Student: How can a nanobody grip a site that mixes cysteines and aromatic rings with charged side chains and exposed backbone? The target is a Ruminococcus zinc finger Ogr/Delta-type domain-containing protein.

Its sequence is: MTKQNVRCDACGCAFVPEPKTQREGEIEYSFFNCDYCGKAYIVSVTDAALRRSIRKYRSLAEKLKGKPLSEETLRDVTVLKDANTKRAAELRQMYIREE

The starting nanobody is: DVQLVESGGGLVQAGGSLGLSCAASGTTSEILNTGWYRQAPGKQREMVATSAKNGIINYADSAKGRFTISRDNAKNTVYLQMNSLKPEDTAVYYCNYLLRLTEIRTRDYWGQGTQVTVSS

Folding the sequences together gives this model.
């Protein structure tokens, strides 16, 4: 995985993000802070159900790696991926506030 | 309860000067960044000058050479000295503070704005 610089939109400095996690109840935040000013950037917000669903998707994708897929299996994998993406966006909107 | 108190706006002739100030109270949170933004009627709010805790200062191209941002950490106050004012500097000026509430939550606070009007 290639490390990439980002530029902080508060202080203008470039740095290599190193995400870490913190939990508040069942909600897990993946985030990094600007190395220079400390502004926090939230990468993702998950709950326990979404984390289980992501693990299910990853396990399924690994089992299917390099194999021919039936039409039904491909559809099921796609539905699961799309559901996870939608739920992640919902959680971000619920728990990340700009105020 | 965070409170920002802006002062120093007003009416001034072109070529004149104004000093703005903005004092923050009601918080012990670390100040990560502070600055001045402005919004003219019908335009988007734009950055004028910022000062980060690490000492980095940024100015908009329109402000360079004419405006100076400074801060007094003992008073939790940020200043904007505006010299050689032009009619296009007319806008509502807002102070901004970026505070660290927690490691994962940093938050912008905005003043109510102070009007600066530069007559030709």
């Amino acid at each position: 995985m290639t490390k990439q610089n980002v530029r902080c939109d508060a202080c203008g400095c470039a740095f290599v993000p190193e995400p870490k996690t913190q939990r508040e109840g069942e909600i897990e935040y993946s985030f990094f802070n600007c190395d220079y000013c400390g502004k926090a950037y939230i990468v993702s917000v998950t709950d326990a159900a979404l984390r289980r669903s992501i693990r299910k998707y990853r396990s399924l994708a690994e089992k299917l790696k390099g194999k021919p897929l039936s039409e039904e299996t491909l559809r099921d994998v796609t539905v699961l991926k799309d559901a996870n993406t939608k739920r992640a966006a919902e959680l971000r909107q619920m728990y990340i506030r700009e105020e | 309860d965070v409170q920002l108190v802006e002062s120093g706006g007003g009416l001034v002739q072109a070529g004149g000067s104004l000093g703005l100030s903005c004092a923050a109270s009601g918080t012990t949170s670390e100040i990560l960044n502070t600055g001045w933004y402005r919004q003219a009627p019908g335009k988007q709010r734009e950055m004028v000058a910022t000062s980060a805790k690490n000492g980095i200062i940024n100015y908009a191209d329109s402000a360079k050479g004419r405006f100076t941002i400074s801060r007094d950490n003992a008073k939790n106050t940020v200043y904007l000295q505006m010299n050689s004012l032009k009619p296009e500097d007319t806008a509502v000026y807002y102070c901004n503070y970026l505070l660290r509430l927690t490691e994962i939550r940093t938050r912008d606070y905005w003043g109510q704005g102070t009007q600066v009007t530069v007559s030709s």

Tutor: Such a surface calls for both nonpolar packing and well-placed polar partners. Every structure here, and every gain, loss or lack of change, is computed rather than measured. Numbering runs sequentially along each chain, without an antibody scheme.

Student: What does N33I+R105N do in the binder?

Tutor: It is predicted to weaken binding. I33 contacts target A10, C11 and C37, but lacks asparagine's hydrogen bond to the A10 backbone. N105 gives up arginine's salt bridge to target E24 and hydrogen bond to Y29. These polar losses may outweigh the added packing.

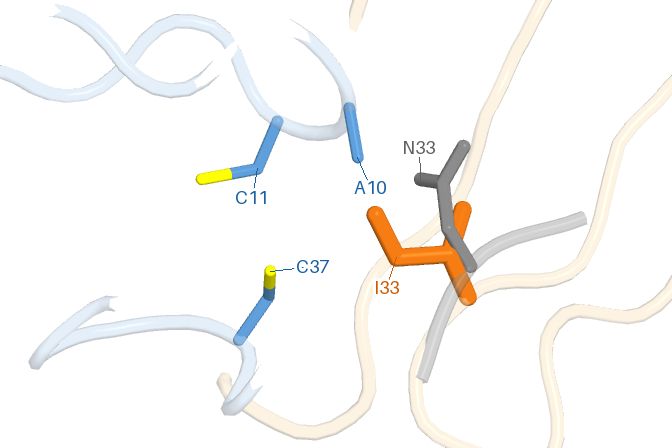
N33I beside target A10, C11 and C37, with the old side chain gray, the new one orange and target residues blue. Each close-up shows one of several predicted models, with close polar atoms joined by dashes; the text counts only contacts that most of the models share.

Student: And L32I+L98M?

Tutor: This step is predicted to be deleterious. Binder position 32 keeps target C37 but trades G38 for K39, while M98 keeps K39 and adds A10. These contacts don't explain the decline.

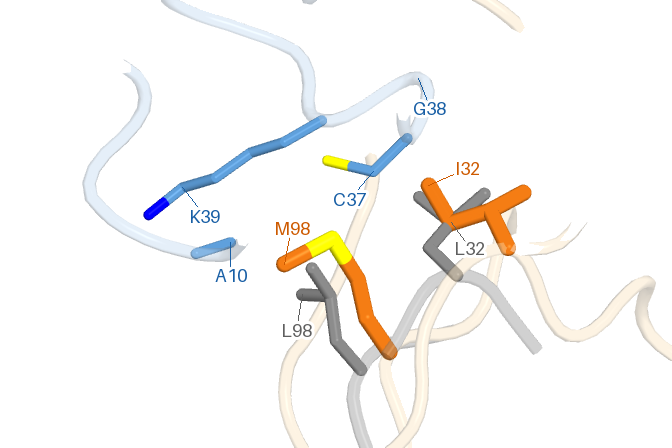
L32I+L98M near target A10, C37, G38 and K39.

Student: What about K53I+E103P+R107Y?

Tutor: It is predicted to strengthen binding and becomes the working design. I53 meets target C37 as lysine does, but without a charge. P103 loses the salt bridge to target K20 and contact with F31, while keeping its backbone hydrogen bond to target N33. Y107 engages target R97 in place of E99, and binder D108 gains a backbone bond to R97. No single edit can be credited.

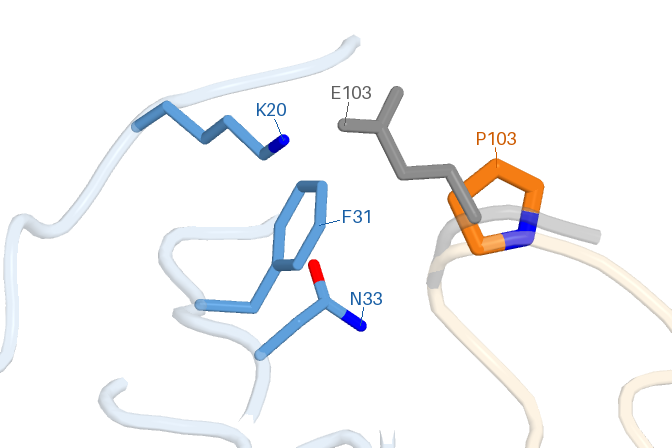
E103P with target K20, F31 and N33.

Student: From there, I104L+R105Y?

Tutor: Binding is predicted to weaken greatly, and the nanobody cannot be placed reliably. In the working design, I104 lies against target Q22, Y29 and F31, while R105 bonds to E24, Y29 and the Y95 backbone. Tyrosine cannot replace the salt bridge to E24, a plausible cost.

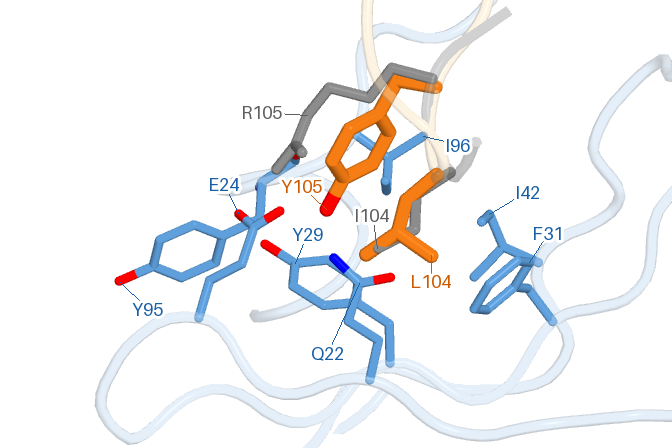
I104L+R105Y overlaid on the earlier pose, near target Q22, E24, Y29 and F31.

Student: How does N54K+L98H+P103M fare?

Tutor: It is predicted to be strongly deleterious, with no dependable bound structure. Beforehand, binder N54 touches target Y36, L98 touches K39, and P103 bonds to target N33. A more polar side chain at 98 or a looser loop at 103 might contribute.

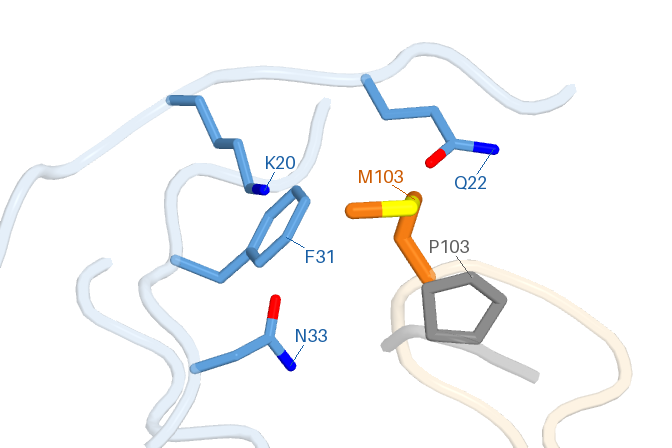
P103M beside target K20, Q22, F31 and N33.

Student: What happens with N33L+Y107K?

Tutor: The pair is predicted to weaken binding sharply, leaving the new contacts uncertain. Leucine's side chain cannot hydrogen-bond to the target A10 backbone, and lysine could be repelled by target R97, against which Y107 rests.

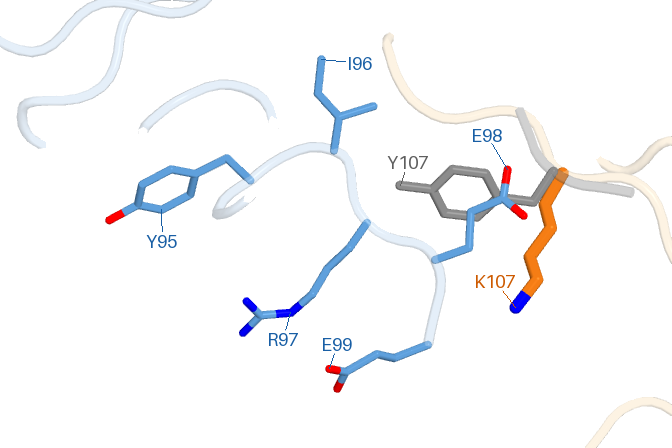
Y107K beside target residues Y95 through E99.

Student: And N33K+I53K+Y109K?

Tutor: These are predicted to be highly deleterious, and no trustworthy placement emerges. The replaced residues meet target A10, C37 and R97, respectively. Added positive charge probably suits neither the uncharged cysteine patch nor the arginine.

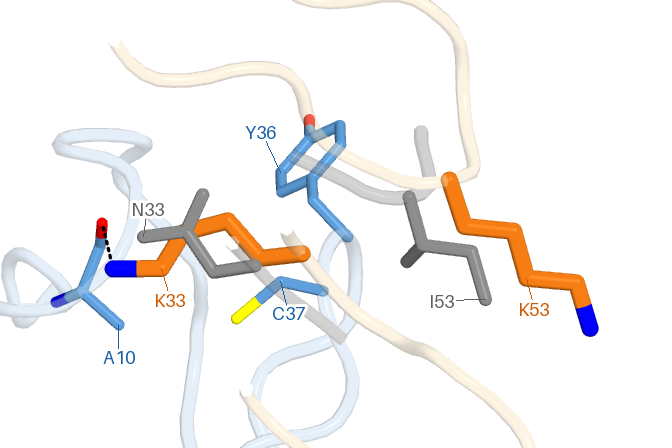
N33K+I53K near target A10, Y36 and C37.

Student: What of N33R+I104M?

Tutor: It is predicted to weaken binding greatly, with the complex unresolved. A long, charged arginine replaces the small donor to target A10, and flexible methionine replaces branched isoleucine against target Y29 and F31. Either could be responsible.

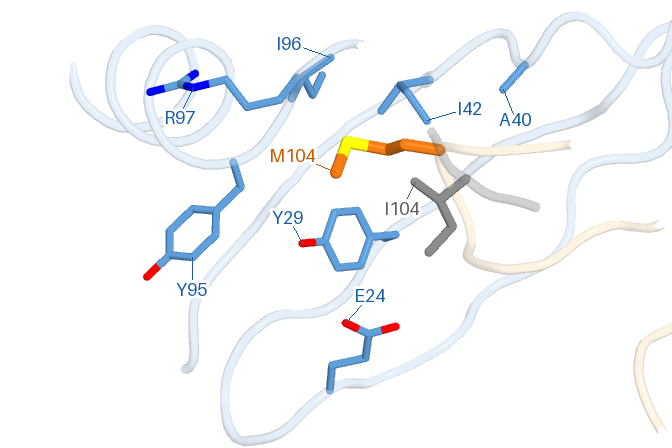
I104M with target E24, Y29, A40 and I42.

Student: How about N54H+D108H?

Tutor: This is predicted to be beneficial, and both edits enter the working design. H54 only grazes target Y36, where asparagine makes fuller contact. H108 keeps the backbone bond to target R97, adds hydrogen bonds to K39 and E99, and rests against E99. Removing a negative charge near that glutamate may help, though the edits aren't separated.

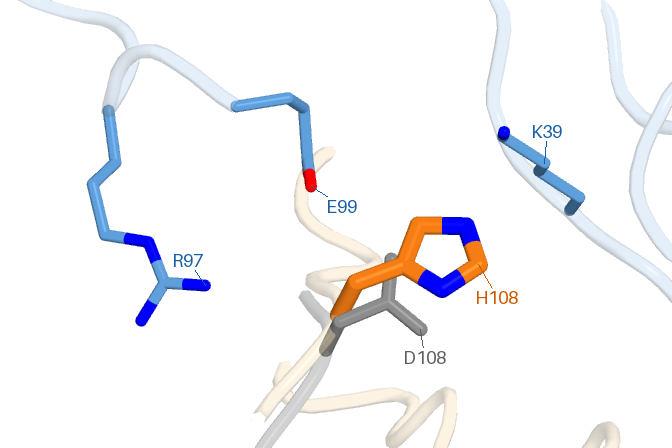
D108H with target K39, R97 and E99.

Student: What follows from N58Y+P103G+T106I?

Tutor: The step is predicted to be severely deleterious, without a credible bound arrangement. Binder N58 and T106 hydrogen-bond to the target backbone at C11 and A40, and larger replacements may disrupt that fit. Glycine may also loosen the loop that bonds to target N33.

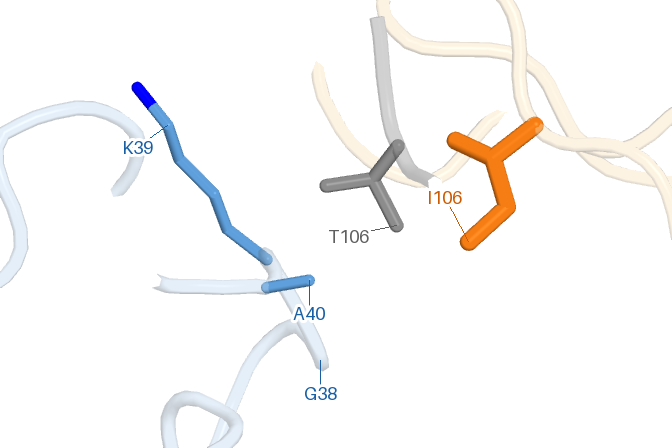
T106I overlaid on the earlier pose, beside target G38, K39 and A40.

Student: And A52M+T106W+Y109L?

Tutor: Binding is predicted to weaken drastically, and the new contacts are unclear. Binder A52 skims target C11 and T106 fits against K39 and A40, so added bulk could crowd either spot. L109 also lacks tyrosine's hydroxyl, a likely partner for target R97.

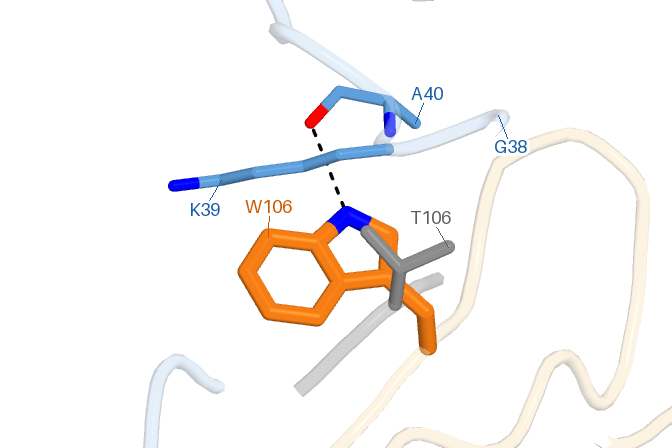
T106W near target G38, K39 and A40.

Student: What does L32Y+H108K do?

Tutor: It is predicted to be strongly deleterious, giving no reliable docked structure. Tyrosine may be too large where L32 meets target C37 and G38. Lysine replaces the histidine bonded to target K39, possibly bringing like charges together.

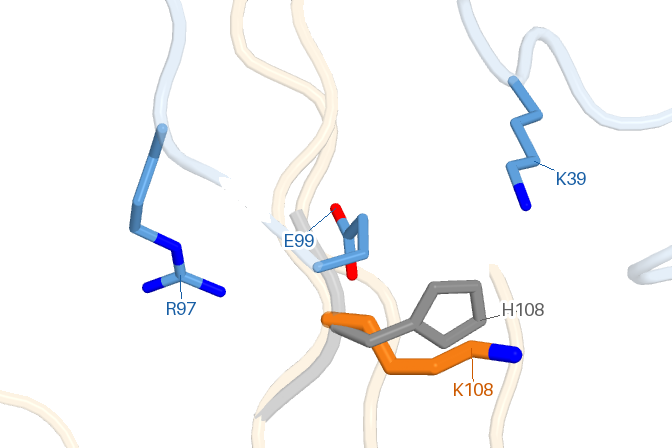
H108K overlaid on the earlier pose, with target K39, R97 and E99.

Student: What about H54F+I56L?

Tutor: Together they are predicted to weaken binding greatly. F54 brushes target Y36 as lightly as histidine does, binder position 56 shifts from target C13 to C11, and H108 loses its bond to target K39. Even conservative edits may disturb distant contacts, though these changes hardly explain so large a drop.

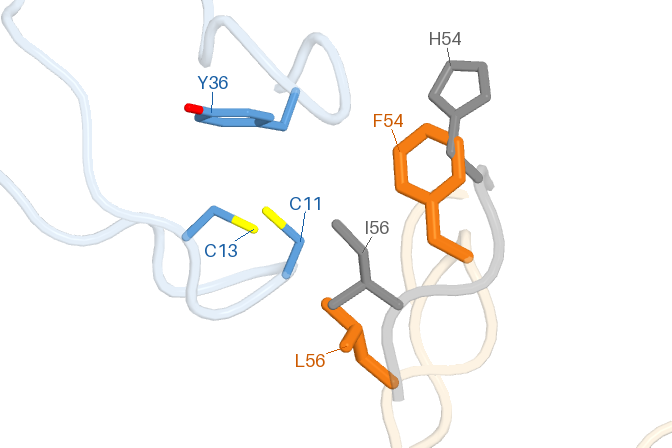
H54F+I56L beside target C11, C13 and Y36.

Student: And L32G+N33L+R100L?

Tutor: This combination is predicted to strengthen binding and becomes the working design. G32 retains little contact, but L33 covers target A10, C11 and C37 in place of the A10 hydrogen bond. L100 reaches target G38, whereas arginine has no stable partner. Binder L98 gains target C37 and P103 gains F31, although H108 loses its bonds to K39 and R97, and Y109 stops packing against R97.

Broader nonpolar contact seems to compensate. Since N33L also appears in a strongly deleterious step, its effect may depend on its companions, with glycine perhaps making room.

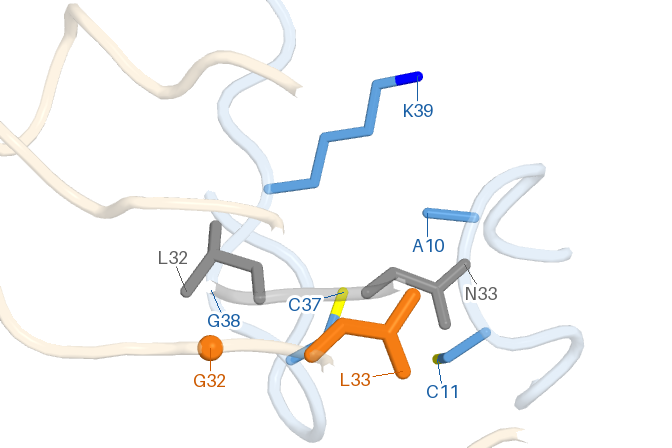
L32G+N33L near target A10, C11, C37, G38 and K39.

Student: How does L100F+I104P+Y107K fare?

Tutor: It is predicted to be highly deleterious. F100 and P104 keep the same target partners, but K107 leaves target R97 and scarcely reaches E99. Binder L33, H54 and N58 lose interactions with target A10, Y36 and C11, respectively. New contacts along target Y36 to G38, including backbone bonds, apparently fail to compensate.

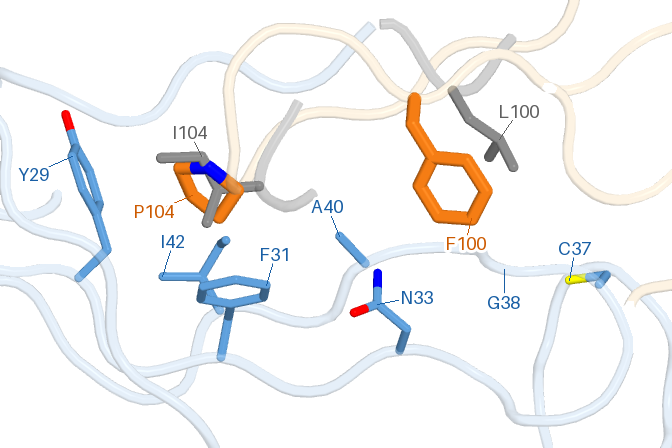
L100F+I104P with target Y29, F31, G38 and I42.

Student: What happens with G32L+L33V?

Tutor: Binding is predicted to weaken sharply, with no convincing placement. Shorter valine may not span target A10, C11 and C37, and the restored L32 may crowd it. Every losing replacement at binder position 33 has L32 beside it, which is suggestive but not proof.

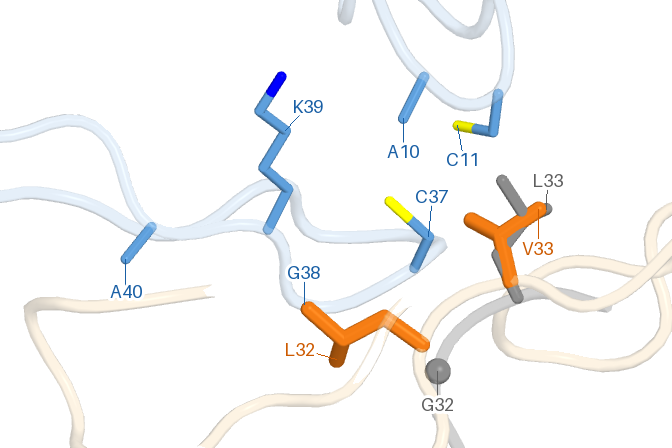
G32L+L33V overlaid on the earlier pose, near target A10, C11, C37 and G38.

Student: And N58T+L100R+T106P?

Tutor: These are predicted to be severely deleterious, leaving the bound geometry undetermined. Threonine may fall short of the target C11 backbone, arginine replaces the leucine against G38, and proline has no donor to offer the A40 backbone.

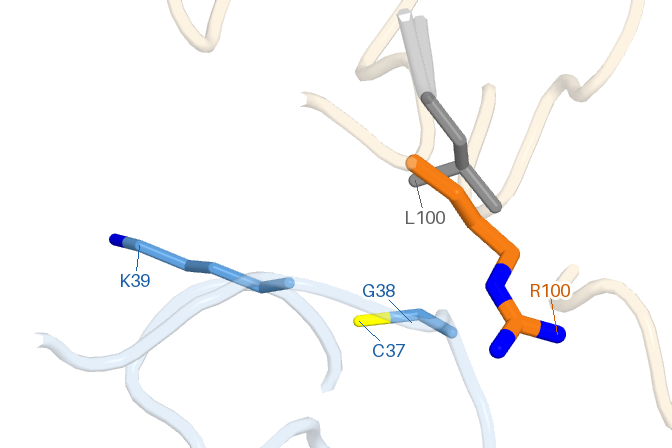
L100R overlaid on the earlier pose, beside target C37, G38 and K39.

Student: What about H54S+P103S+I104L?

Tutor: It is predicted to be roughly neutral, so the working design stays. S54 keeps the interactions with target Y36 and adds a bond to its backbone. S103 retains target F31 and N33, while L104 keeps Y29, F31 and I42 and adds Q22. Leucine's tolerance here suggests that R105Y is the costlier part of I104L+R105Y.

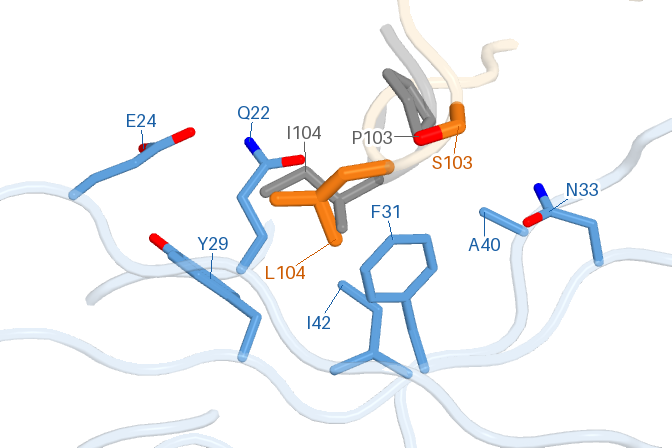
P103S+I104L with target Q22, Y29, F31, N33 and I42.

Student: Which design is best overall?

Tutor: The one carrying L32G+N33L+K53I+N54H+R100L+E103P+R107Y+D108H. It is predicted to bind far more strongly than the start, with moderate confidence in the modelled interface.

Its sequence is: DVQLVESGGGLVQAGGSLGLSCAASGTTSEIGLTGWYRQAPGKQREMVATSAIHGIINYADSAKGRFTISRDNAKNTVYLQMNSLKPEDTAVYYCNYLLLLTPIRTYHYWGQGTQVTVSS

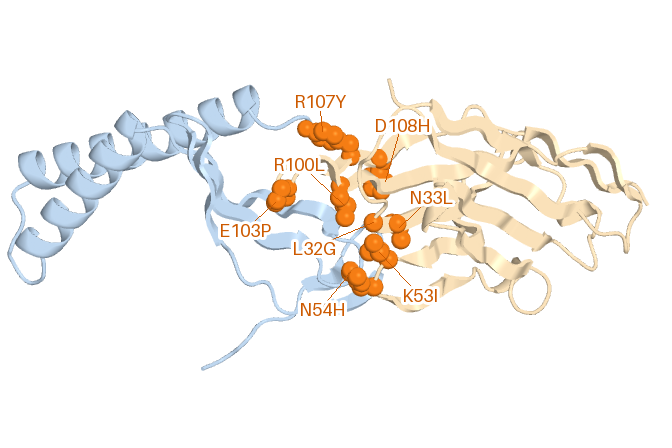
The final complex, with the target pale blue, the binder pale orange and side chains that differ from the start as orange spheres.

Student: So what does this target want from a binder?

Tutor: The predictions favor aliphatic side chains at binder positions 33, 53, 56, 98 and 100, covering target A10, C11, C13, C37 and G38, with glycine at binder position 32. Isoleucine or leucine at 104 suits target Y29, F31 and I42.

Around that packing, they favor specific polar partners: binder R105 for target E24 and Y29, and N58 and T106 for the C11 and A40 backbone. Binder Y107 and H108 suit target R97 and E99. Binder positions 54 and 103 bond through their backbones and appear to tolerate serine.

They disfavor lysine at binder positions 107 to 109, positive charge at 33, bulk or proline at 106, and losing R105 or N58. Because the edits come in groups, each preference remains an inference.